Student: A proline, followed at once by another, marks this site on the DUF4826 domain-containing protein of Pseudoalteromonas luteoviolacea.

The target sequence is: MSNSQQQKSLQSWQREQLHVAQRYLAEKGIITNKVIEKECRILPPALAIWRLEDQKGKGYWAVSGQVPTDAVEVKVANTARDVLRHLSFQWQLKADGIMSSGIKDKTQVDFANLLVNKAHDIYAIYDNDKLWANVAS

The starting nanobody, numbered sequentially, is: QVQLQESGGGLVQAGGSLRLSCVASGRTIYGDSMVWFRQAPGKERKFVAAIALTTTKYAESVKGRFTISRDNAKNTVHLQMNSLKPEDTAVYYCHSLNFVTLGEYWGKGTQVTVSS

Backbone model:
């Protein structure tokens, strides 16, 4: 407990990122009231992967941090690791859709580039077997 | 499991530079959140800079003067400190947070003293 200021700083980041994820889902009409902490994965300051449930017990995965905020139903990914693979693919598809459109402004192009860059970042985490081996044990 | 060893501290004149290193052993820190904290005498430890993958964040008091970086081949994190001020005087600690287990590891710290 000698590092309370440092712990508070990290906990503040985690709390803020959880609020970001919950707000994202709330804006889509999904009110989450439970966090499944053992399934969450936290990588300050880059990203957090949240395992959440709504008021009816329906499960969701959400990501937040220095990545696009996004969420999926639990049925599309069995683990936090699989969420990263799924979103990496979805973000690349979304970026391709933006760049293939006939009319796009600089903000859209910048967002598409961000999606590709962040998709590569989360795929690299997904693809790191040594990182995830500690979960299995 | 992870052991962290800081180095590169010392005495430096105001306006000078130092480069801190934190070498990790026990396993790769590629997927870890790596953070530098500092603690001045009689004060709480304060956040300085963090890196995870290629993403960085800095405390406002060091933004523009300090740069955190990682050398994955050497399993090492660096803190380049430029334009040092007496207010930067502190023990600097390296900290790792494991992405999966959320285990925390701390180095023993390295003293940085900035004289006027």
């Amino acid at each position: 407990m000698s590092n309370s200021q440092q712990q508070k700083s990290l906990q503040s980041w985690q709390r803020e990122q959880l609020h970001v994820a919950q707000r994202y889902l709330a804006e889509k009409g999904i009110i989450t009231n439970k966090v499944i902490e053992k399934e969450c994965r936290i990588l300050p300051p880059a990203l957090a992967i949240w395992r959440l449930e709504d008021q009816k017990g329906k499960g969701y995965w959400a990501v937040s941090g220095q990545v696009p905020t996004d969420a999926v139903e639990v049925k599309v990914a069995n683990t936090a690791r699989d969420v990263l693979r799924h979103l990496s693919f979805q973000w690349q598809l979304k970026a391709d859709g933006i760049m293939s459109s006939g009319i796009k402004d600089k903000t859209q192009v910048d967002f598409a580039n961000l999606l590709v860059n962040k998709a590569h970042d989360i795929y690299a985490i997904y693809d790191n077997d040594k990182l995830w081996a500690n979960v299995a044990s | 499991q992870v052991q962290l060893q800081e180095s590169g501290g010392g005495l430096v004149q105001a306006g000078g530079s130092l480069r801190l290193s934190c070498v990790a052993s026990g396993r790769t820190i590629y997927g870890d959140s790596m953070v530098w904290f500092r603690q001045a005498p009689g004060k709480e430890r304060k956040f300085v800079a963090a890196i995870a993958l290629t993403t960085t964040k800095y405390a406002e008091s060091v933004k523009g003067r300090f740069t955190i970086s990682r050398d994955n081949a050497k399993n090492t994190v660096h803190l380049q400190m430029n334009s040092l001020k007496p207010e930067d005087t502190a023990v600097y600690y390296c900290h790792s947070l494991n992405f999966v287990t959320l285990g925390e590891y701390w180095g023993k710290g390295t003293q940085v003293t900035v004289s006027s």

Tutor: That is the target's P44, in a loop with P45. Its R41, I42 and L43 form a strand just before, and I125, L131 and W132 lie in helices. Every structure and outcome here is computed, with nothing measured in an assay. Each step starts from the baseline, the best design so far.

Student: In the binder's CDR2, I51 grazes the target's P44 and P45, and L53 rests on L43 and I125. In CDR3, H95 grazes L10. Predict the consequence of I51P, L53F and H95R for target engagement.

Tutor: Probably much weaker engagement, with no reliable pose. Proline may distort CDR2, or phenylalanine may crowd L43, but the changes cannot be separated.

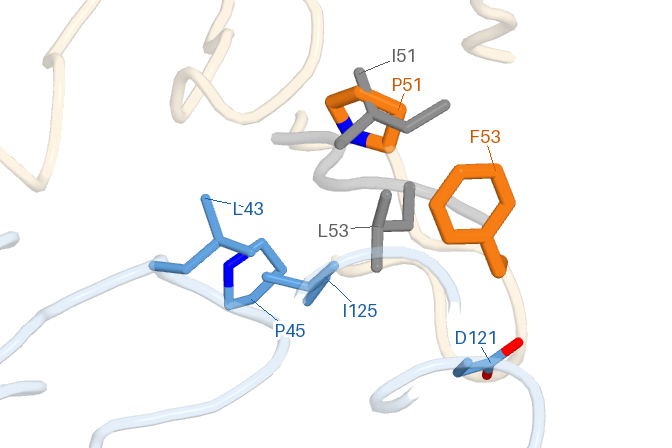
L53F and I51P overlaid on the baseline pose, with old side chains gray, new ones orange, and target L43, P45 and I125 blue. Each close-up shows one of several predicted models, with close polar atoms joined by dashes; the text follows the consensus of the predictions, so the two can differ.

Student: In CDR1, Y30 brushes the target's N128, G31 brushes L43 and L131, and S33 lies against P44, hydrogen-bonding to its backbone. Are Y30R, G31R and S33T likely to reinforce the interaction?

Tutor: No, likely badly undermined. No convincing complex forms. Arginine at 31 may be too large and charged for those leucines, and threonine's methyl could disturb the bond to P44.

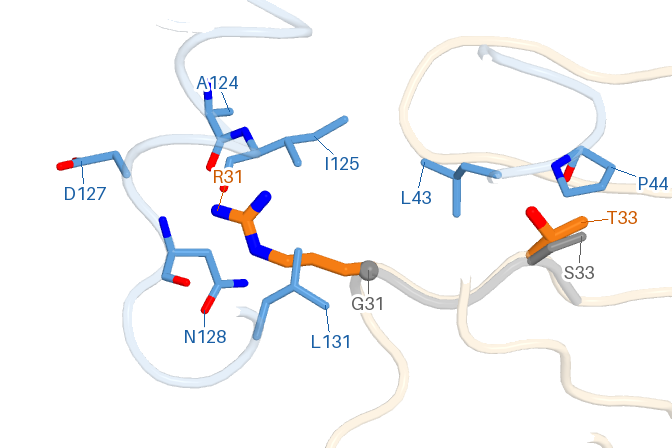
S33T and G31R overlaid on the baseline pose, with target L43, P44 and L131.

Student: In CDR2, A50 touches the target's P45, and T55 touches P45, A46 and Q66. G103 in CDR3 has no steady partner. Does the A50V, T55I, G103K variant retain less affinity?

Tutor: No, it is predicted to hold more, and becomes the baseline. V50 stays on P45, I55 keeps only A46, and K103 stays free. The binder's F99 gains a backbone-to-backbone hydrogen bond with I42. Valine may cover the proline ring better, though no change is tested alone.

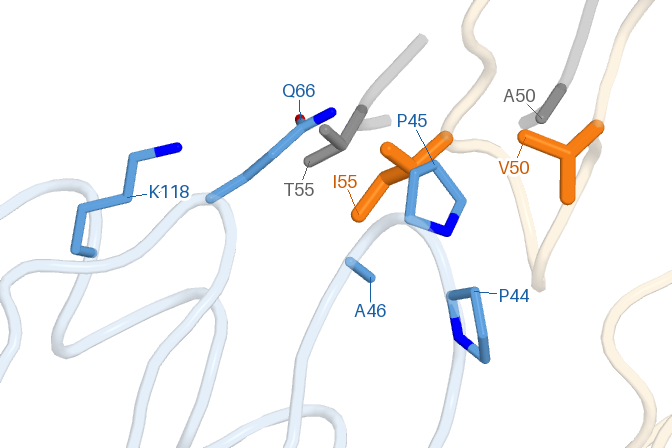
T55I and A50V, with target P45, A46 and Q66.

Student: I'm thinking about A52P, L97Y and F99L. A52 in CDR2 meets the target's L43. In CDR3, L97 meets L10 and P44, while F99, besides that bond, spans R41 to L43, L131 and W132. Worth it?

Tutor: Probably not; binding is predicted to fall sharply, and the pose is uncertain. Proline could strain CDR2, while leucine may fit the hydrophobic patch less well than the ring.

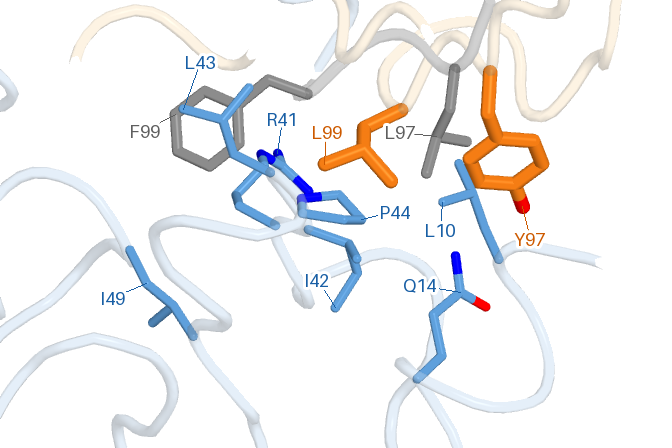
F99L and L97Y overlaid on the baseline pose, with target L10, I42, L43 and P44.

Student: In CDR2, L53 contacts the target's L43 and K57 contacts P45. Tell me whether L53M and K57M, with F99L at that same patch, leave binding better or worse.

Tutor: Far worse, by prediction, again without a dependable pose. F99L is common to this step and the previous one, making it a suspect, though flexible methionine may also cover L43 poorly.

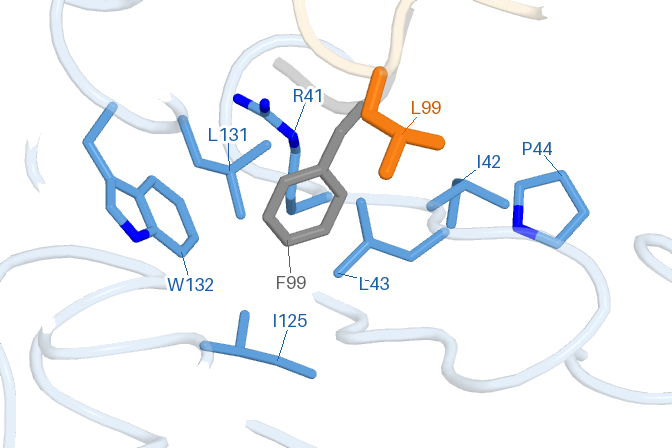
F99L, with target R41, I42, L43 and W132.

Student: G31 skims the target's L43 and L131, S33 bonds to P44, and L102 in CDR3 leans on I42. What do you predict for G31S, S33W and L102G?

Tutor: Probably far weaker engagement, with no trustworthy placement. Tryptophan is bulky and lacks serine's hydroxyl, and glycine removes the side chain covering I42. Either could matter.

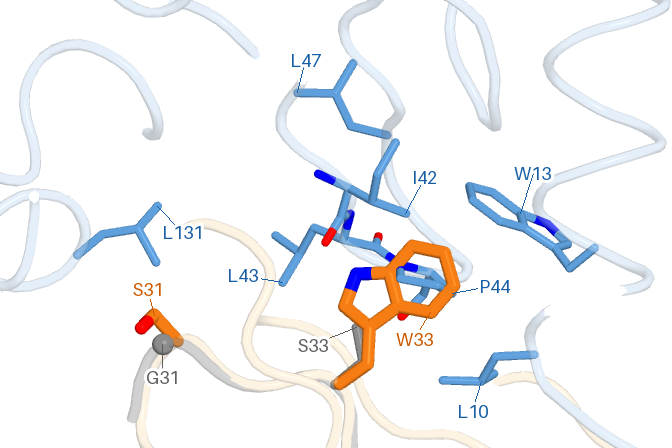
S33W and G31S overlaid on the baseline pose, with target L43, P44 and L131.

Student: V50 and K57 both touch the target's P45, and L97 touches L10 and P44. Is the interaction likely to be reinforced by V50T, K57R and L97Y?

Tutor: No, likely greatly undermined. T50 and R57 keep P45, but Y97 leaves its partners and only grazes I42, and the bond from the binder's F99 to I42 disappears. Tyrosine may fit poorly here and displace CDR3.

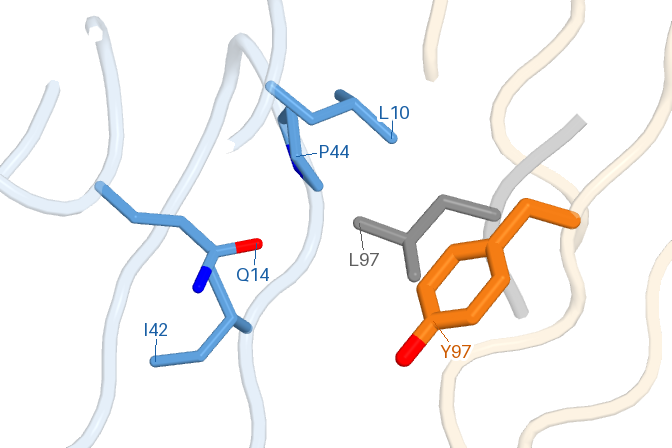
L97Y, with target L10, I42 and P44.

Student: I55 sits on the target's A46, K57 on P45, and N98 in CDR3 brushes I42. Does a variant with I55T, K57S and N98S retain less affinity?

Tutor: No, it is expected to hold more, so these changes carry forward. T55 keeps A46, S57 only skims P45, and S98 has no steady contact. The pose shifts: the binder's Y30 trades N128 and K130 for A124, its S33 reaches L43, and its L53 regains I125. Smaller side chains may let it settle onto this nonpolar surface.

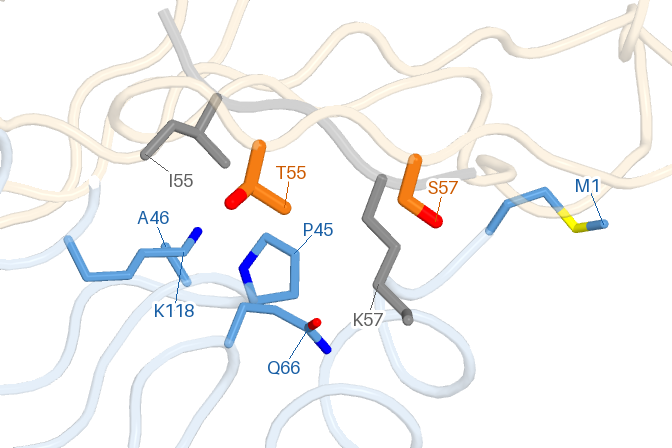
I55T and K57S, with target P45, A46 and Q66.

Student: What about T55I, V100L and K103E? T55 touches the target's A46. V100 in CDR3 covers L131 and W132 and makes a backbone hydrogen bond to R41. K103 is free. Worth it?

Tutor: Probably not; binding is predicted to fall. I55 adds P45 and E103 stays free, but L100 keeps only W132, and the pose shifts. Since T55I also appears in an improvement, I suspect leucine's longer shape at 100, though the charge reversal could contribute.

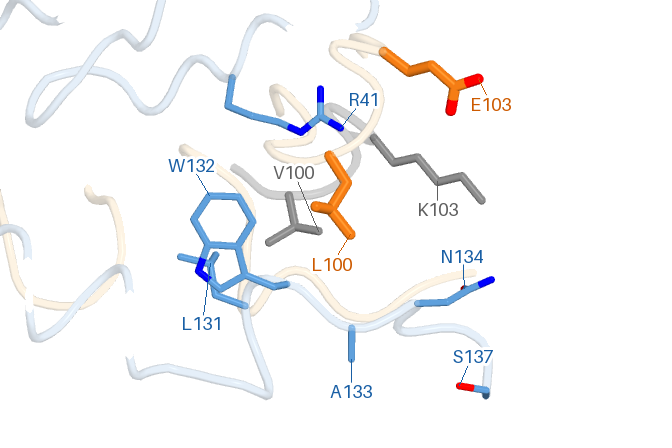
V100L and K103E, with target R41, L131 and W132.

Student: Y30 lies on the target's A124 and I125. F99 now reaches R41 to L43, L47, I49, I125 and W132. Tell me whether Y30F and F99I leave binding better or worse.

Tutor: Better, according to the prediction, and this becomes the baseline. F30 keeps both partners and adds N128. I99 touches less, packing against L43 and I125, but makes a backbone hydrogen bond to R41. Isoleucine favors extended backbones, which may suit the target's strand, and dropping tyrosine's hydroxyl may suit the nonpolar helix face. Either could explain the gain.

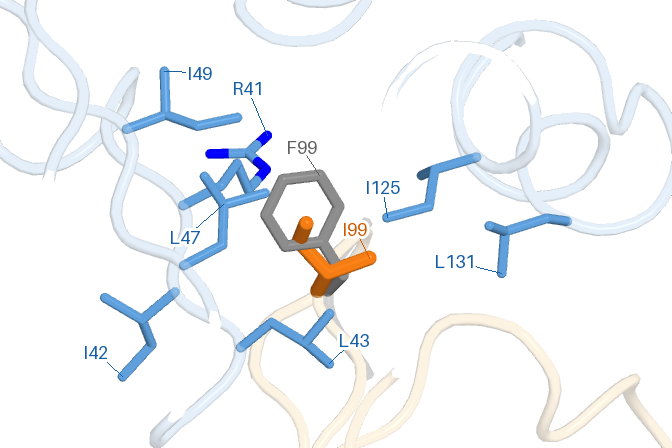
F99I, with target R41, L43 and I125.

Student: G31 still grazes the target's L43 and L131, while L53 and I99 share L43 and I125. Predict the consequence of G31N, L53G and I99F.

Tutor: Probably much weaker engagement, and no pose is credible. Earlier baselines accommodate F99, so losing the side chain at 53 or adding one at 31 seems the likelier cause.

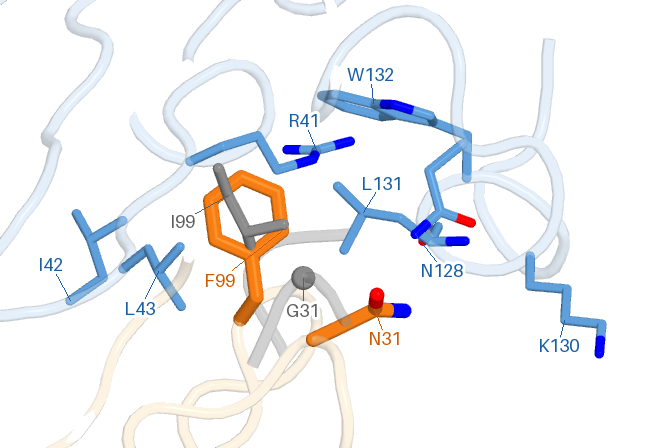
I99F and G31N, with target R41, L43 and L131.

Student: F30 covers the target's A124, I125 and N128, with G31 barely involved. Are F30N and G31W likely to reinforce the interaction?

Tutor: No, likely undermined. N30 loses steady contact, while W31 takes over those partners and adds L131. The binder's T28 leaves L131, and its I99 loses the bond to R41. Moving the ring along by one residue apparently replaces the packing at a cost to its neighbors.

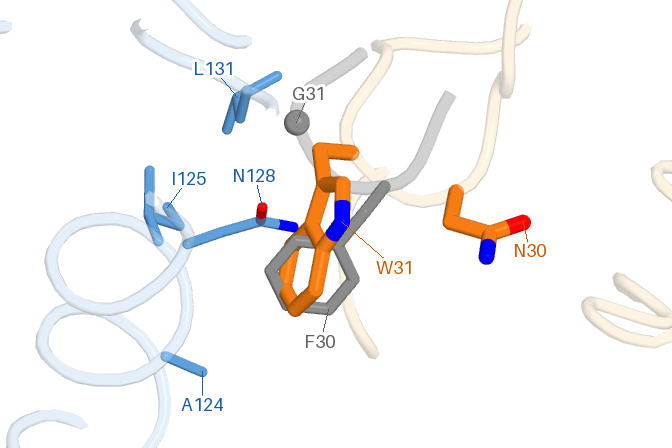
G31W and F30N, with target A124, I125, N128 and L131.

Student: V100 bonds to the target's R41 and contacts L131, W132 and V135. L102 rests on R41, and G31 skims L43 and L131. With G31N, V100H and L102F, is less affinity retained?

Tutor: Yes, far less is predicted, with no reliable pose. Polar histidine may suit that hydrophobic patch badly, although G31N also recurs from another large loss.

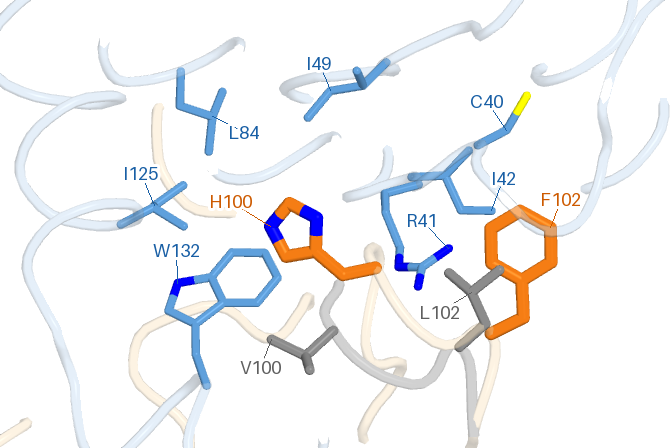
V100H and L102F overlaid on the baseline pose, with target R41, I42 and W132.

Student: I99, V100 and L102 all engage the target's R41, with I99 also on L43 and I125, and V100 on L131, W132 and V135. Are I99V, V100I and L102I worth it?

Tutor: Probably not; a steep fall in binding is predicted. V99 lies along R41 to L43 but loses I125 and the hydrogen bond. I100 keeps valine's contacts, and I102 adds I42. Valine may be too short at 99, but the contacts hardly explain so large a drop.

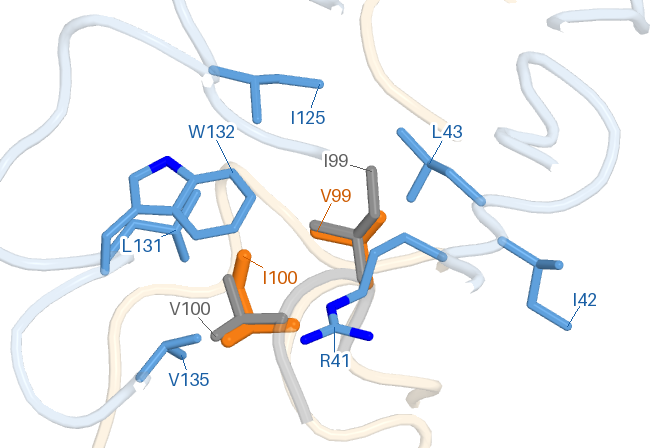
I99V and V100I, with target R41, L43, I125 and W132.

Student: F30 meets the target's A124, I125 and N128, L97 meets I42 and P44, and L102 meets R41. Do F30K, L97M and L102I leave binding better or worse?

Tutor: Much worse, as modelled. M97 keeps both partners, but K30 only brushes N128, I102 only brushes C40 to I42, and the binder's I99 loses its bond to R41. Lysine probably cannot replace the ring's nonpolar packing, and L102I is again a suspect.

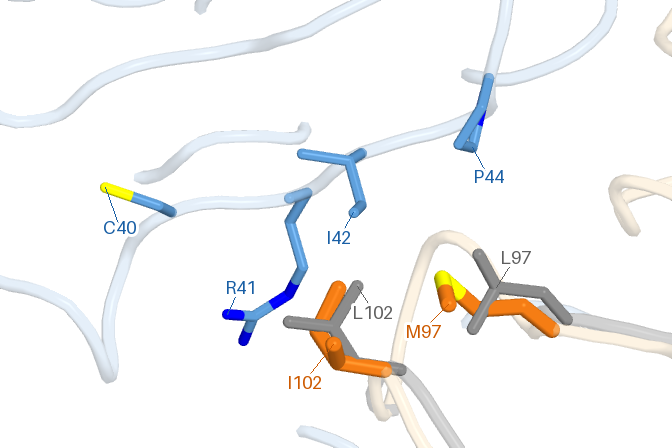
L97M and L102I, with target R41, I42 and P44.

Student: T28 in CDR1 touches the target's L131. L53 and I99 hold L43 and I125, with I99 bonded to R41. Predict the consequence of T28H, L53I and I99L.

Tutor: Probably far weaker engagement. The binder adopts a different pose, with L99 on the target's L93 and D96, I53 grazing D96, and H28 free. Leucine and isoleucine differ only in branching, so the original site seems sensitive to shape, though T28H may contribute.

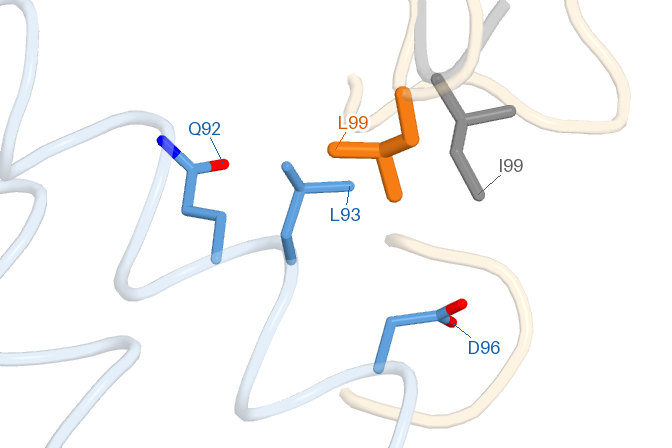
I99L with the old binder overlaid on the new pose, and target Q92, L93 and D96.

Student: Which design is best overall, and what does this target want?

Tutor: The best carries Y30F, A50V, K57S, N98S, F99I and G103K, with position 55 back to threonine. It is predicted to bind far better than the start, with a confidently modelled interface.

Its sequence is: QVQLQESGGGLVQAGGSLRLSCVASGRTIFGDSMVWFRQAPGKERKFVAVIALTTTSYAESVKGRFTISRDNAKNTVHLQMNSLKPEDTAVYYCHSLSIVTLKEYWGKGTQVTVSS

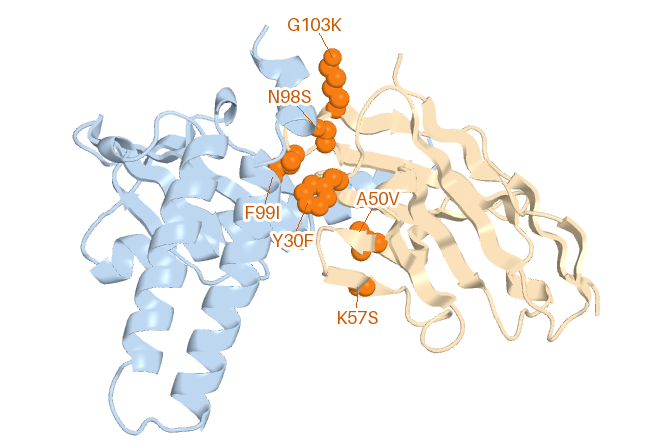
The final complex, with the target pale blue, the binder pale orange, and side chains that differ from the start as orange spheres.

Tutor: The predictions favor closely fitted hydrophobic side chains anchored by hydrogen bonds. The binder's L53 and I99 share the target's L43 and I125, its F30 covers A124 and I125, and its V100 covers L131, W132 and V135. I99 and V100 also make backbone hydrogen bonds to R41, with the binder's L102 alongside.

Around the target's prolines, they favor serine at binder position 33, bonded to the backbone of P44, leucine at 97, valine at 50, and a small residue at 57.

They disfavor replacing the binder's G31, S33, L53 or L102, and putting prolines in CDR2, polar residues such as asparagine or lysine at 30, tyrosine at 97, or leucine at 99. Because the changes come in groups, each preference is an inference, but shape appears to matter here as much as hydrophobicity.